# Antibody Recognition of a TnsD Family Tn7-like Transposition Protein

The target was a TnsD family Tn7-like transposition protein from Enterobacteriaceae, possibly a single domain of it.

Target sequence: SLPTKINIFTELLIKSMAVRGFSLASIAEKNSLSEGAVSSVISSCYGLCSWRKKCKKDSLRRRHKQKILRFIHNQSVSITRKLVKESCYASFYWLNKHECDWLNSCLPKTIRCYKNKRVDWSERDIISSSLINDVLSQGQYSMSLTSLDALLGGHGWLLKYRDKLPMTMILLRKMELIK

Starting antibody Fv, VH and VL, each numbered sequentially: VH: EVQLVQSGAEVKKPGASVKVSCKASGYNFFIFGHYWVRQAPGQGLEWIGEINLFFGVINFNEKFKSRATLTVDTSTSTAYLELSSLRSEDTAVYYCARNGRYSYWGQGTLVTVSS VL: DIQMTQSPSSLSASVGDRVTITCKASQNVNKYLAWFQQKPGKAPKGLIYSADKLQSGVPSRFSGSGSGTDFTLTISSLQPEDFATYYCQQSDGGLSTFGQGTKVEIK

This is the structural model for those sequences.
């Protein structure tokens, strides 16, 4: 059921904005509510949560693609990957993450360099903890810290970046491999 | 299933550059480090450098740092070594390798530098 | 720069012999040491990672030991297919060095 302090008019407005794909933050701001309260209202309606997320992602995809295409179309000079990245940073990064094949199809066929790419440590933490769990599920409980580090191609880096990998550190403590 | 397939043999003149490719299959290219090793005729293994996308690190043997470039193309799961200002001493078989728990190596690429 | 010194440079042994190859690092490399086998005309093949962990598919007659600066590869009962050159590789901190190699000949 819905919280008792959200009236029917406010509830309908929240649902209407969700159907249109607005972010939780935007809906919460418009209605002077917390994101939790907005999320609760949306979850009470079958299928609305997933519909809103789909519409939001579709809208972001379209806007980012349009920005890249407009930039490329309006250039009088040869397009490079570096020029597009520097000029359309947010759209480049979003599309590189979510629509990499499309982004590559729009740019000159050049080999990308990753030497200055920022690391998404939240994603790395999920992957590293999952890979360690997979090793354990295969019955390899005698793995040392260095062998688990090597599993990820590390050279002492699992601990070097421990402040970036909290889920992984929790798992290593459970395994009694670190304090 | 894990395979590293390298580009074919190259013959170059002194002062030129060479770019060797290493196409990976059978695993998530993003997770592991990829490094390059060369072996001159009759000699041992010499480490050139490594690119590690997972930790965001690129390292070179100081000997090659001014002449070597390591790049990747994640859309084709391909690693590249480019070595510039070639000399006859650069004649060698060049290997790409994946690190991690299990080591996997490409078949090697013979680069011959002669006038 | 970390230097890796292998001993011996070459050895001859009979089928069934116990063979020991050592590798000494000029600095502490913890357990970031790997062993490789290379046969003529072929790419190297991984044997041991993390100083003492056997790579999958490698026969159990191969074993590694050590940490810090002194490392050993042991072949407990040499087989005809073990004729090869063996290399150690340190990779502590991500700057790697190979030893000069040890050629093992079967008599």
């Amino acid at each position: 059921s819905l919280p008792t302090k959200i009236n029917i008019f406010t509830e309908l407005l929240i649902k209407s904005m969700a159907v249109r794909g607005f972010s939780l933050a935007s809906i919460a701001e418009k209605n002077s509510l917390s994101e939790g309260a907005v999320s609760s209202v949306i979850s009470s309606c079958y299928g609305l949560c997933s519909w809103r997320k789909k519409c939001k992602k579709d809208s972001l995809r379209r806007r980012h693609k349009q920005k890249i295409l407009r930039f490329i179309h309006n250039q009088s000079v040869s397009i490079t990957r570096k020029l597009v990245k520097e000029s359309c940073y947010a759209s480049f990064y979003w599309l590189n993450k979510h629509e990499c094949d499309w982004l590559n199809s729009c740019l000159p066929k050049t080999i990308r360099c990753y030497k200055n790419k920022r690391v998404d440590w939240s994603e790395r933490d999920i992957i590293s903890s999952s890979l360690i769990n997979d090793v354990l599920s295969q019955g390899q409980y005698s793995m040392s810290l260095t062998s688990l580090d090597a599993l990820l191609g590390g050279h002492g880096w699992l601990l070097k970046y421990r402040d970036k990998l909290p889920m992984t550190m929790i798992l290593l403590r459970k395994m009694e491999l670190i304090k | 299933e894990v395979q590293l397939v390298q580009s074919g043999a190259e013959v170059k003149k002194p002062g030129a550059s060479v770019k060797v490719s290493c196409k990976a299959s059978g695993y998530n290219f993003f997770i592991f480090g990829h490094y390059w090793v060369r072996q001159a005729p009759g000699q041992g293994l010499e480490w050139i450098g490594e690119i590690n996308l997972f930790f965001g690190v690129i390292n070179f043997n100081e000997k090659f740092k001014s002449r070597a470039t390591l790049t990747v193309d994640t859309s084709t799961s391909t690693a590249y070594l480019e070595l510039s200002s070639l000399r006859s001493e650069d004649t060698a078989v060049y290997y790409c390798a994946r690190n991690g728990r299990y080591s996997y190596w490409g078949q090697g690429t013979l680069v011959t530098v002669s006038s | 720069d970390i230097q890796m010194t292998q001993s011996p440079s070459s050895l001859s042994a009979s089928v069934g012999d116990r063979v020991t190859i050592t590798c000494k690092a000029s600095q502490n490399v913890n357990k970031y040491l790997a062993w490789f086998q290379q046969k003529p005309g072929k790419a190297p093949k991984g044997l041991i990672y993390s100083a003492d962990k056997l790579q999958s598919g490698v026969p159990s007659r191969f074993s590694g030991s050590g940490s810090g600066t002194d490392f050993t590869l042991t072949i407990s009962s040499l087989q005809p297919e073990d004729f090869a050159t063996y290399y150690c590789q340190q990779s502590d901190g991500g700057l790697s060095t190979f030893g000069q190699g040890t050629k093992v000949e079967i008599k």

Structures and outcomes alike were computed with a structural model; they are likely, but none has been verified by experiment.

## VL CDR3 and VH CDR1

The first mutant carried the VL replacement G93A. It was predicted to bind much more weakly, so the starting antibody remained the working design. Gly93 lies in CDR3, where its backbone hydrogen-bonded with the backbone of the target's His155. With alanine, the model no longer placed this residue with confidence. Alanine adds only a methyl group, but there may have been little room for it so close to the target.

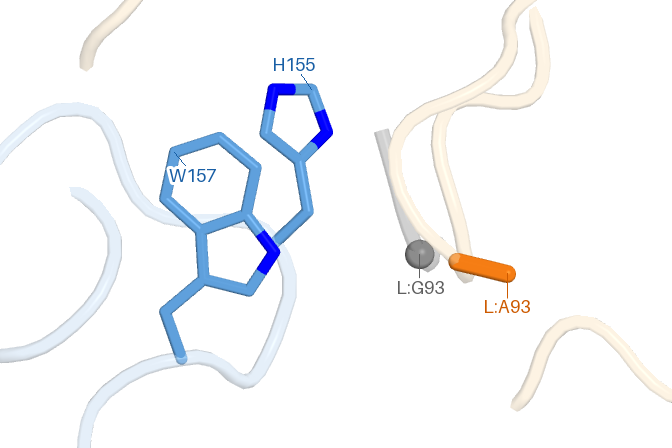
Close-up of VL G93A with the target's His155 and Trp157, the old side chain in gray, the new one in orange and the target in blue. In every panel, a dashed line is a polar contact in that particular model; the text follows the consensus of the predictions, so the two can differ.

In VH CDR1, the next mutant replaced a large aromatic side chain with a small aliphatic one, F32V. It was expected to be a stronger binder, and Val32 was carried forward. Phe32 had made only slight contact with the target's Leu151; Val32 touched both Leu151 and Leu152, again lightly. Elsewhere, the VH Asn52 side chain gained a hydrogen bond to the backbone of Leu152, while Ile31 lost its packing on Leu131 and Asn99 its hydrogen bond to the backbone of Gly153. Valine stays nonpolar, which suits two leucines, but such mixed changes do not fully account for the gain.

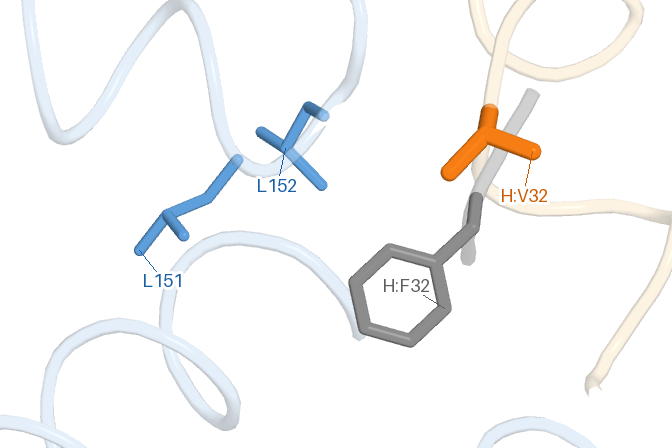
Close-up of VH F32V beside the target's Leu151 and Leu152.

## VH CDR2 at Leu53

The VH replacement L53D put a negative charge in CDR2. This mutant was predicted to be a much weaker binder, and the working design kept Leu53. The backbone of Leu53 hydrogen-bonded to the target's Arg124, and its side chain lay near Tyr114. No reliable position emerged for Asp53. Its charge might have been expected to attract Arg124, but any such benefit apparently did not make up for losing a nonpolar side chain.

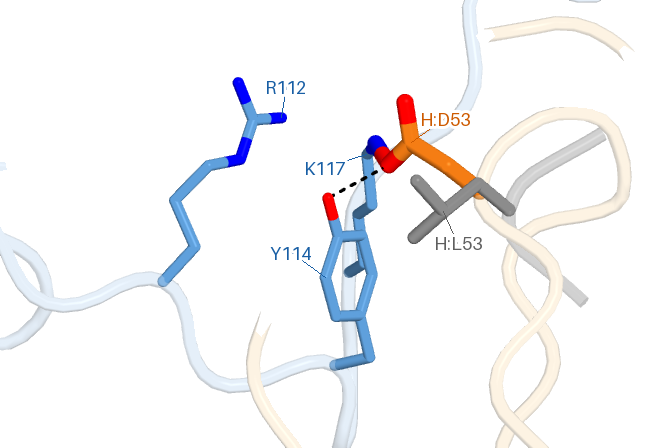
Close-up of VH L53D with the target's Arg112, Tyr114 and Lys117.

The same position was then given an aromatic ring, L53F. This too was predicted to be harmful, by a large margin, and Leu53 stayed. Phenylalanine is as nonpolar as the site could ask for, yet the model could not settle its pose either. Taken with L53D, this suggests that size matters here as well as polarity, and that the ring was probably too bulky.

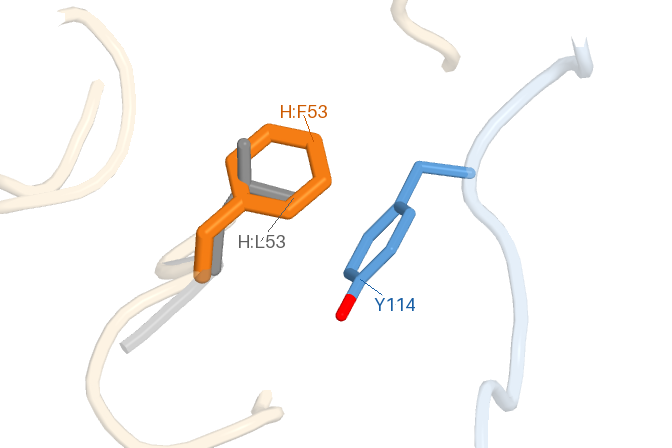
Close-up of VH L53F, laid onto the earlier design's pose, with the target's Tyr114.

## VL CDR2 and CDR3

Two VL replacements came together in S50P + D92N, one in CDR2 and one in CDR3. The mutant was predicted to bind more tightly, and both changes entered the working design. Ser50 had lightly touched the target's Thr146, Ser147 and Ala150, whereas Pro50 packed firmly against Thr146. Residue 92 grazed His155 before and after, though asparagine lacks aspartate's negative charge. In VH, Ile31 now packed on Leu152, Arg101 on Ala150, and Asn99 regained its hydrogen bond to the backbone of Gly153. In exchange, Asn52 lost its bond to the backbone of Leu152, Arg101 its bond to Gln140, and VL Lys31 its packing on Thr146. The nonpolar surface of proline may have helped, but the pair cannot be separated.

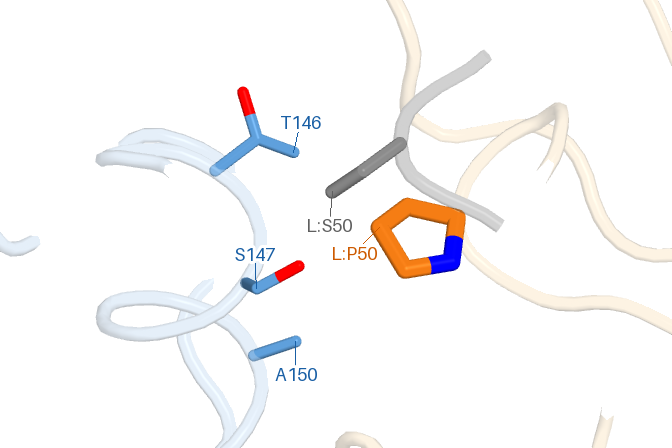
Close-up of VL S50P with the target's Thr146, Ser147 and Ala150.

## VH CDR2 from Ile51 to Phe55

Next came a VH pair in CDR2, I51M + F55Q. It was predicted to be strongly harmful and was not kept. Ile51 had only brushed the target's Ile111, but Phe55 packed among Trp121, Leu152, Gly154, Trp157 and Tyr161. Neither new side chain was placed with confidence. Polar glutamine seems a poor substitute for an aromatic ring in such company, although the methionine may have contributed.

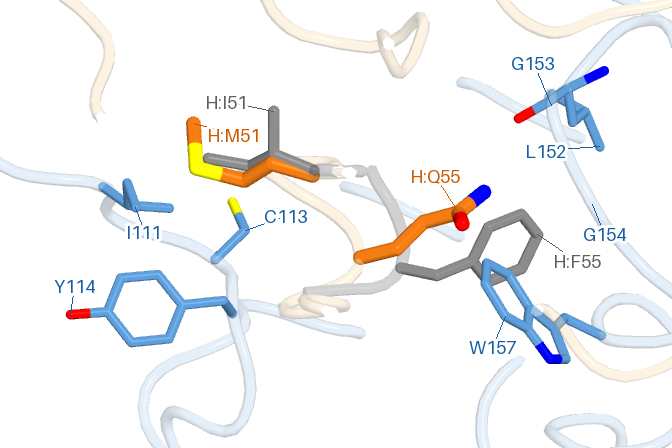
Close-up of VH F55Q and I51M, laid onto the earlier design's pose, with target residues including Ile111, Leu152 and Trp157.

Phe55 changed again in VH F55E + VL S91T. The mutant was expected to be a far weaker binder, and the working design stood. VL Ser91, in CDR3, packed on the target's His155 and hydrogen-bonded to it through both backbone and side chain. Threonine retains the hydroxyl but is larger; glutamate brings a charge to the mostly nonpolar surroundings of residue 55. The latter looks the likelier problem, but neither new residue had a dependable pose, and the two were not tested apart.

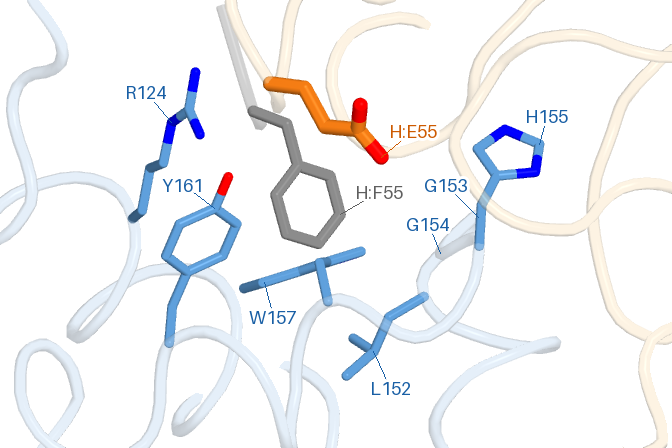
Close-up of VH F55E with target residues including Arg124, His155, Trp157 and Tyr161.

The VH replacement F54Y added a single hydroxyl group. It was predicted to bind much more weakly, and Phe54 was retained. Phe54 packed on the target's Arg124, Ile127 and Leu152, while its backbone hydrogen-bonded to Arg124. Tyr54 kept all of this and added hydrogen bonds to Ser128 and to the backbone of both Arg124 and Ser128. The contacts therefore do not explain the loss; one possibility is the cost of stripping water from the hydroxyl.

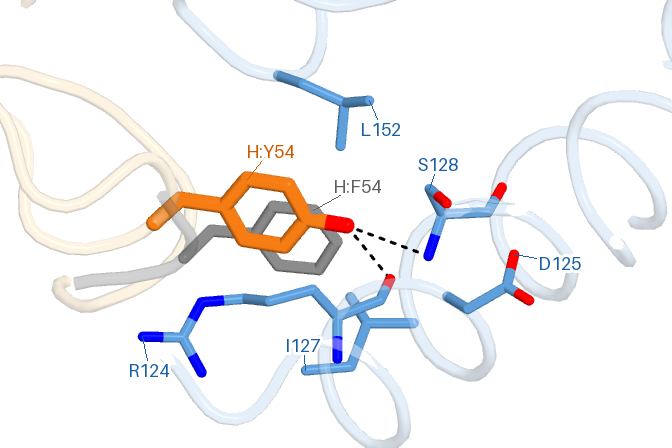
Close-up of VH F54Y with the target's Arg124, Asp125, Ile127, Ser128 and Leu152.

With VH F55V, residue 55 was altered on its own. The mutant was predicted to be a much weaker binder, and Phe55 remained. Valine is nonpolar but smaller and has no ring, and its placement was uncertain. Since glutamine, glutamate and valine all fared badly here, the shared loss of an aromatic ring is a reasonable explanation.

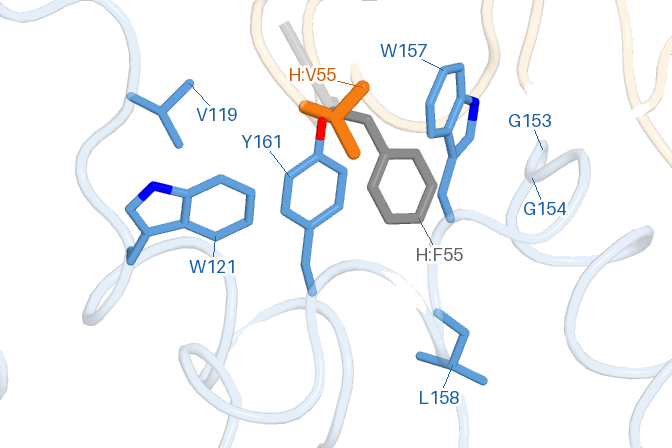
Close-up of VH F55V with target residues including Trp121, Trp157, Leu158 and Tyr161.

The next mutant joined the two chains' CDR2 loops, VH N52I + VL P50W. It was predicted to be harmful, again by a wide margin, and neither change was kept. The side chain of Asn52 hydrogen-bonded to the backbone of the target's Gly153 and packed on Trp157; Pro50 packed on Thr146. Both replacements lacked a trustworthy pose. Isoleucine cannot form that side-chain hydrogen bond, and tryptophan is far bulkier than proline, so either could be responsible.

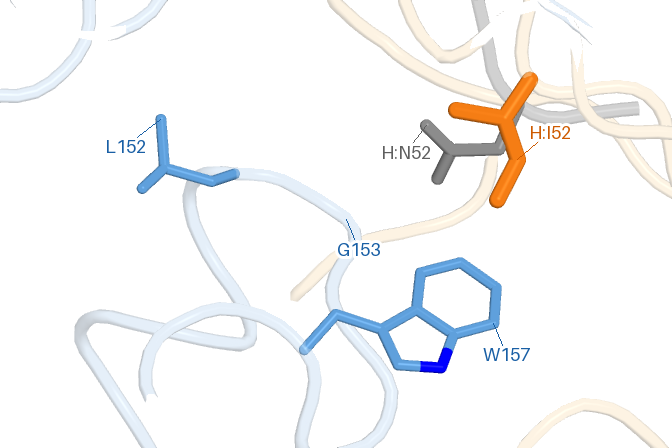
Close-up of VH N52I, laid onto the earlier design's pose, with the target's Leu152, Gly153 and Trp157.

## VL positions 33 and 55

The VL pair L33F + Q55E altered CDR1 and CDR2. It was expected to be a stronger binder, and both replacements joined the working design. Neither position had a lasting contact with the target, before or after. VH Asn52 recovered its hydrogen bond to the backbone of Leu152, but Ile31 lost its packing there, and Asn99 lost its hydrogen bonds to His155 and the backbone of Gly153. These contacts do not explain the improvement. An indirect effect through the antibody itself is possible, and the pair leaves credit undivided.

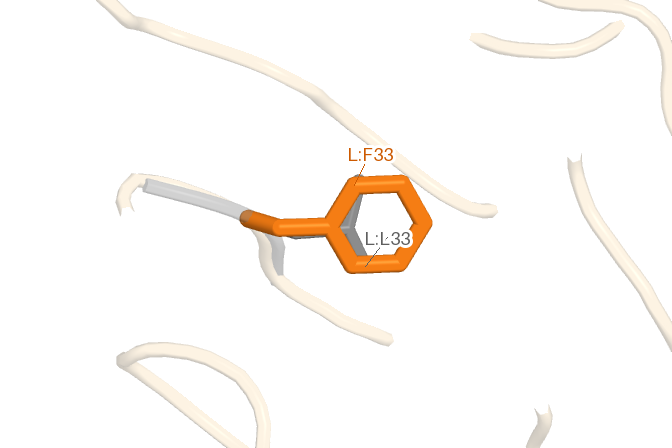
Close-up of VL L33F, the old binder laid onto the new pose, with no target residue close enough to be drawn.

## VH CDR2 from Glu50 to Val57

In VH F54T + V57F, one ring was removed and another introduced. The mutant was predicted to bind far more weakly, so Phe54 and Val57 stayed. Phe54 had packed on the target's Arg124, Ile127, Ser128 and Leu152; Thr54 reached only Leu152, packing on it and hydrogen-bonding to its backbone. Val57 had packed on Trp157 alone, whereas Phe57 also met Val119, Trp121 and Tyr161. Asn99 regained its bond to His155, but packing by Phe30 on Arg124 and Leu53 on Tyr114 disappeared, as did the bond from Asn52 to the backbone of Leu152. Threonine's smaller side chain may have cost more than the new ring supplied.

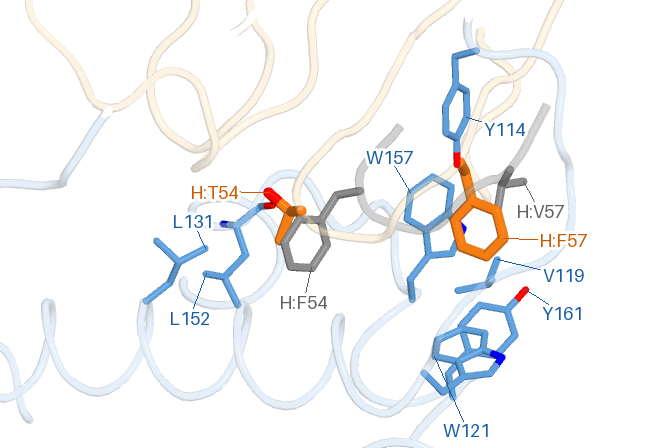
Close-up of VH F54T and V57F with target residues including Trp121, Leu152, Trp157 and Tyr161.

Two acidic side chains featured in VH E50D + L53D. This mutant was predicted to be much the weaker binder, and the working design was unchanged. Glu50 packed on and hydrogen-bonded to the target's His155; aspartate keeps the charge but is shorter. Neither aspartate was confidently placed. L53D had already been unfavorable alone, so this result says little about E50D.

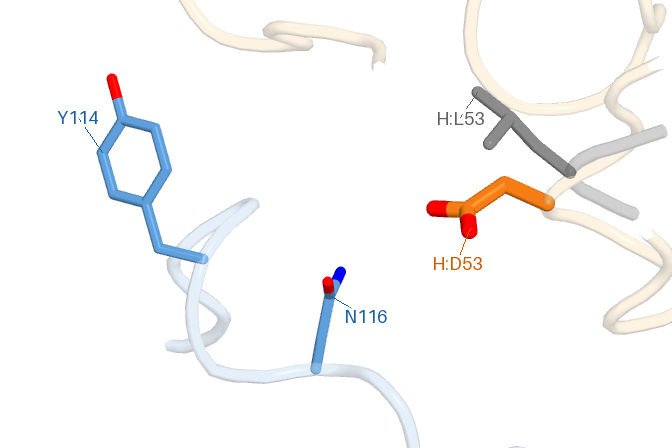
Close-up of VH L53D with the target's Tyr114 and Asn116.

The VH replacement I51V trimmed one carbon from a nonpolar side chain. It was predicted to be harmless, with binding about the same, and the working design kept Ile51. Either residue touched the target's Tyr114 only lightly, consistent with so small a change in size having little effect.

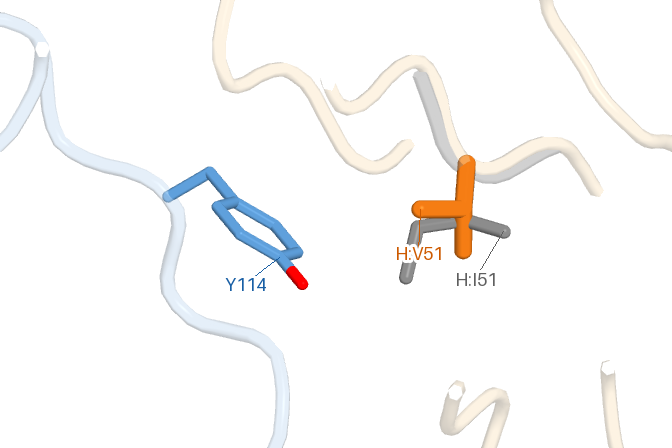
Close-up of VH I51V, the old binder laid onto the new pose, with the target's Tyr114.

## The assembled interface

The best design overall combined VH F32V with VL S50P, D92N, L33F and Q55E. It was predicted to bind far more tightly than the starting antibody, with a confidently modelled interface.

Final design, VH and VL: VH: EVQLVQSGAEVKKPGASVKVSCKASGYNFFIVGHYWVRQAPGQGLEWIGEINLFFGVINFNEKFKSRATLTVDTSTSTAYLELSSLRSEDTAVYYCARNGRYSYWGQGTLVTVSS VL: DIQMTQSPSSLSASVGDRVTITCKASQNVNKYFAWFQQKPGKAPKGLIYPADKLESGVPSRFSGSGSGTDFTLTISSLQPEDFATYYCQQSNGGLSTFGQGTKVEIK

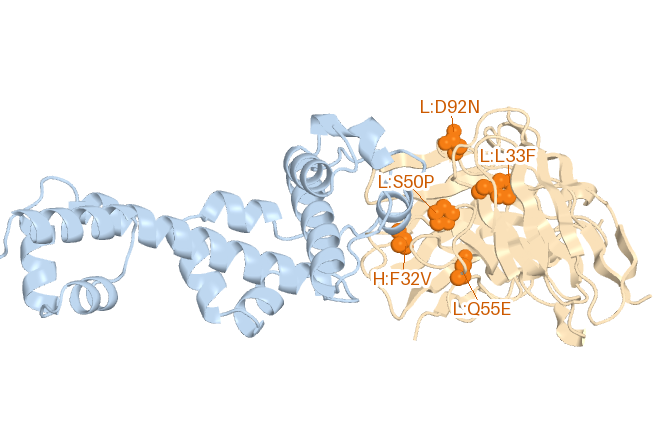
The whole final complex, with the target in pale blue, the binder in pale orange and the side chains that differ from the start as orange spheres.

## What this target wants from a binder

The predictions favored a VH CDR2 with nonpolar side chains of particular sizes. Position 55 called for an aromatic ring among Trp121, Trp157 and Tyr161, and phenylalanine served where valine alone failed. Position 54 favored phenylalanine against Arg124, Ile127 and Leu152; even tyrosine's extra hydroxyl was unfavorable. Leucine suited position 53, where aspartate and phenylalanine each failed alone. Position 51 tolerated valine.

Around His155 and Gly153, polar groups appeared useful: VH Glu50 and Asn52, and VL Ser91. The evidence for keeping these three is weaker, because each was changed only alongside another residue. VL Gly93 was better supported, and even a methyl group there was best avoided.

Gains came from valine at VH position 32 and, within pairs, from proline at VL position 50 and from VL changes with little or no direct contact. The predictions therefore favor preserving the CDR2 phenylalanines and Leu53, keeping charge away from positions 53 and probably 55, and seeking improvement at the edges of the interface.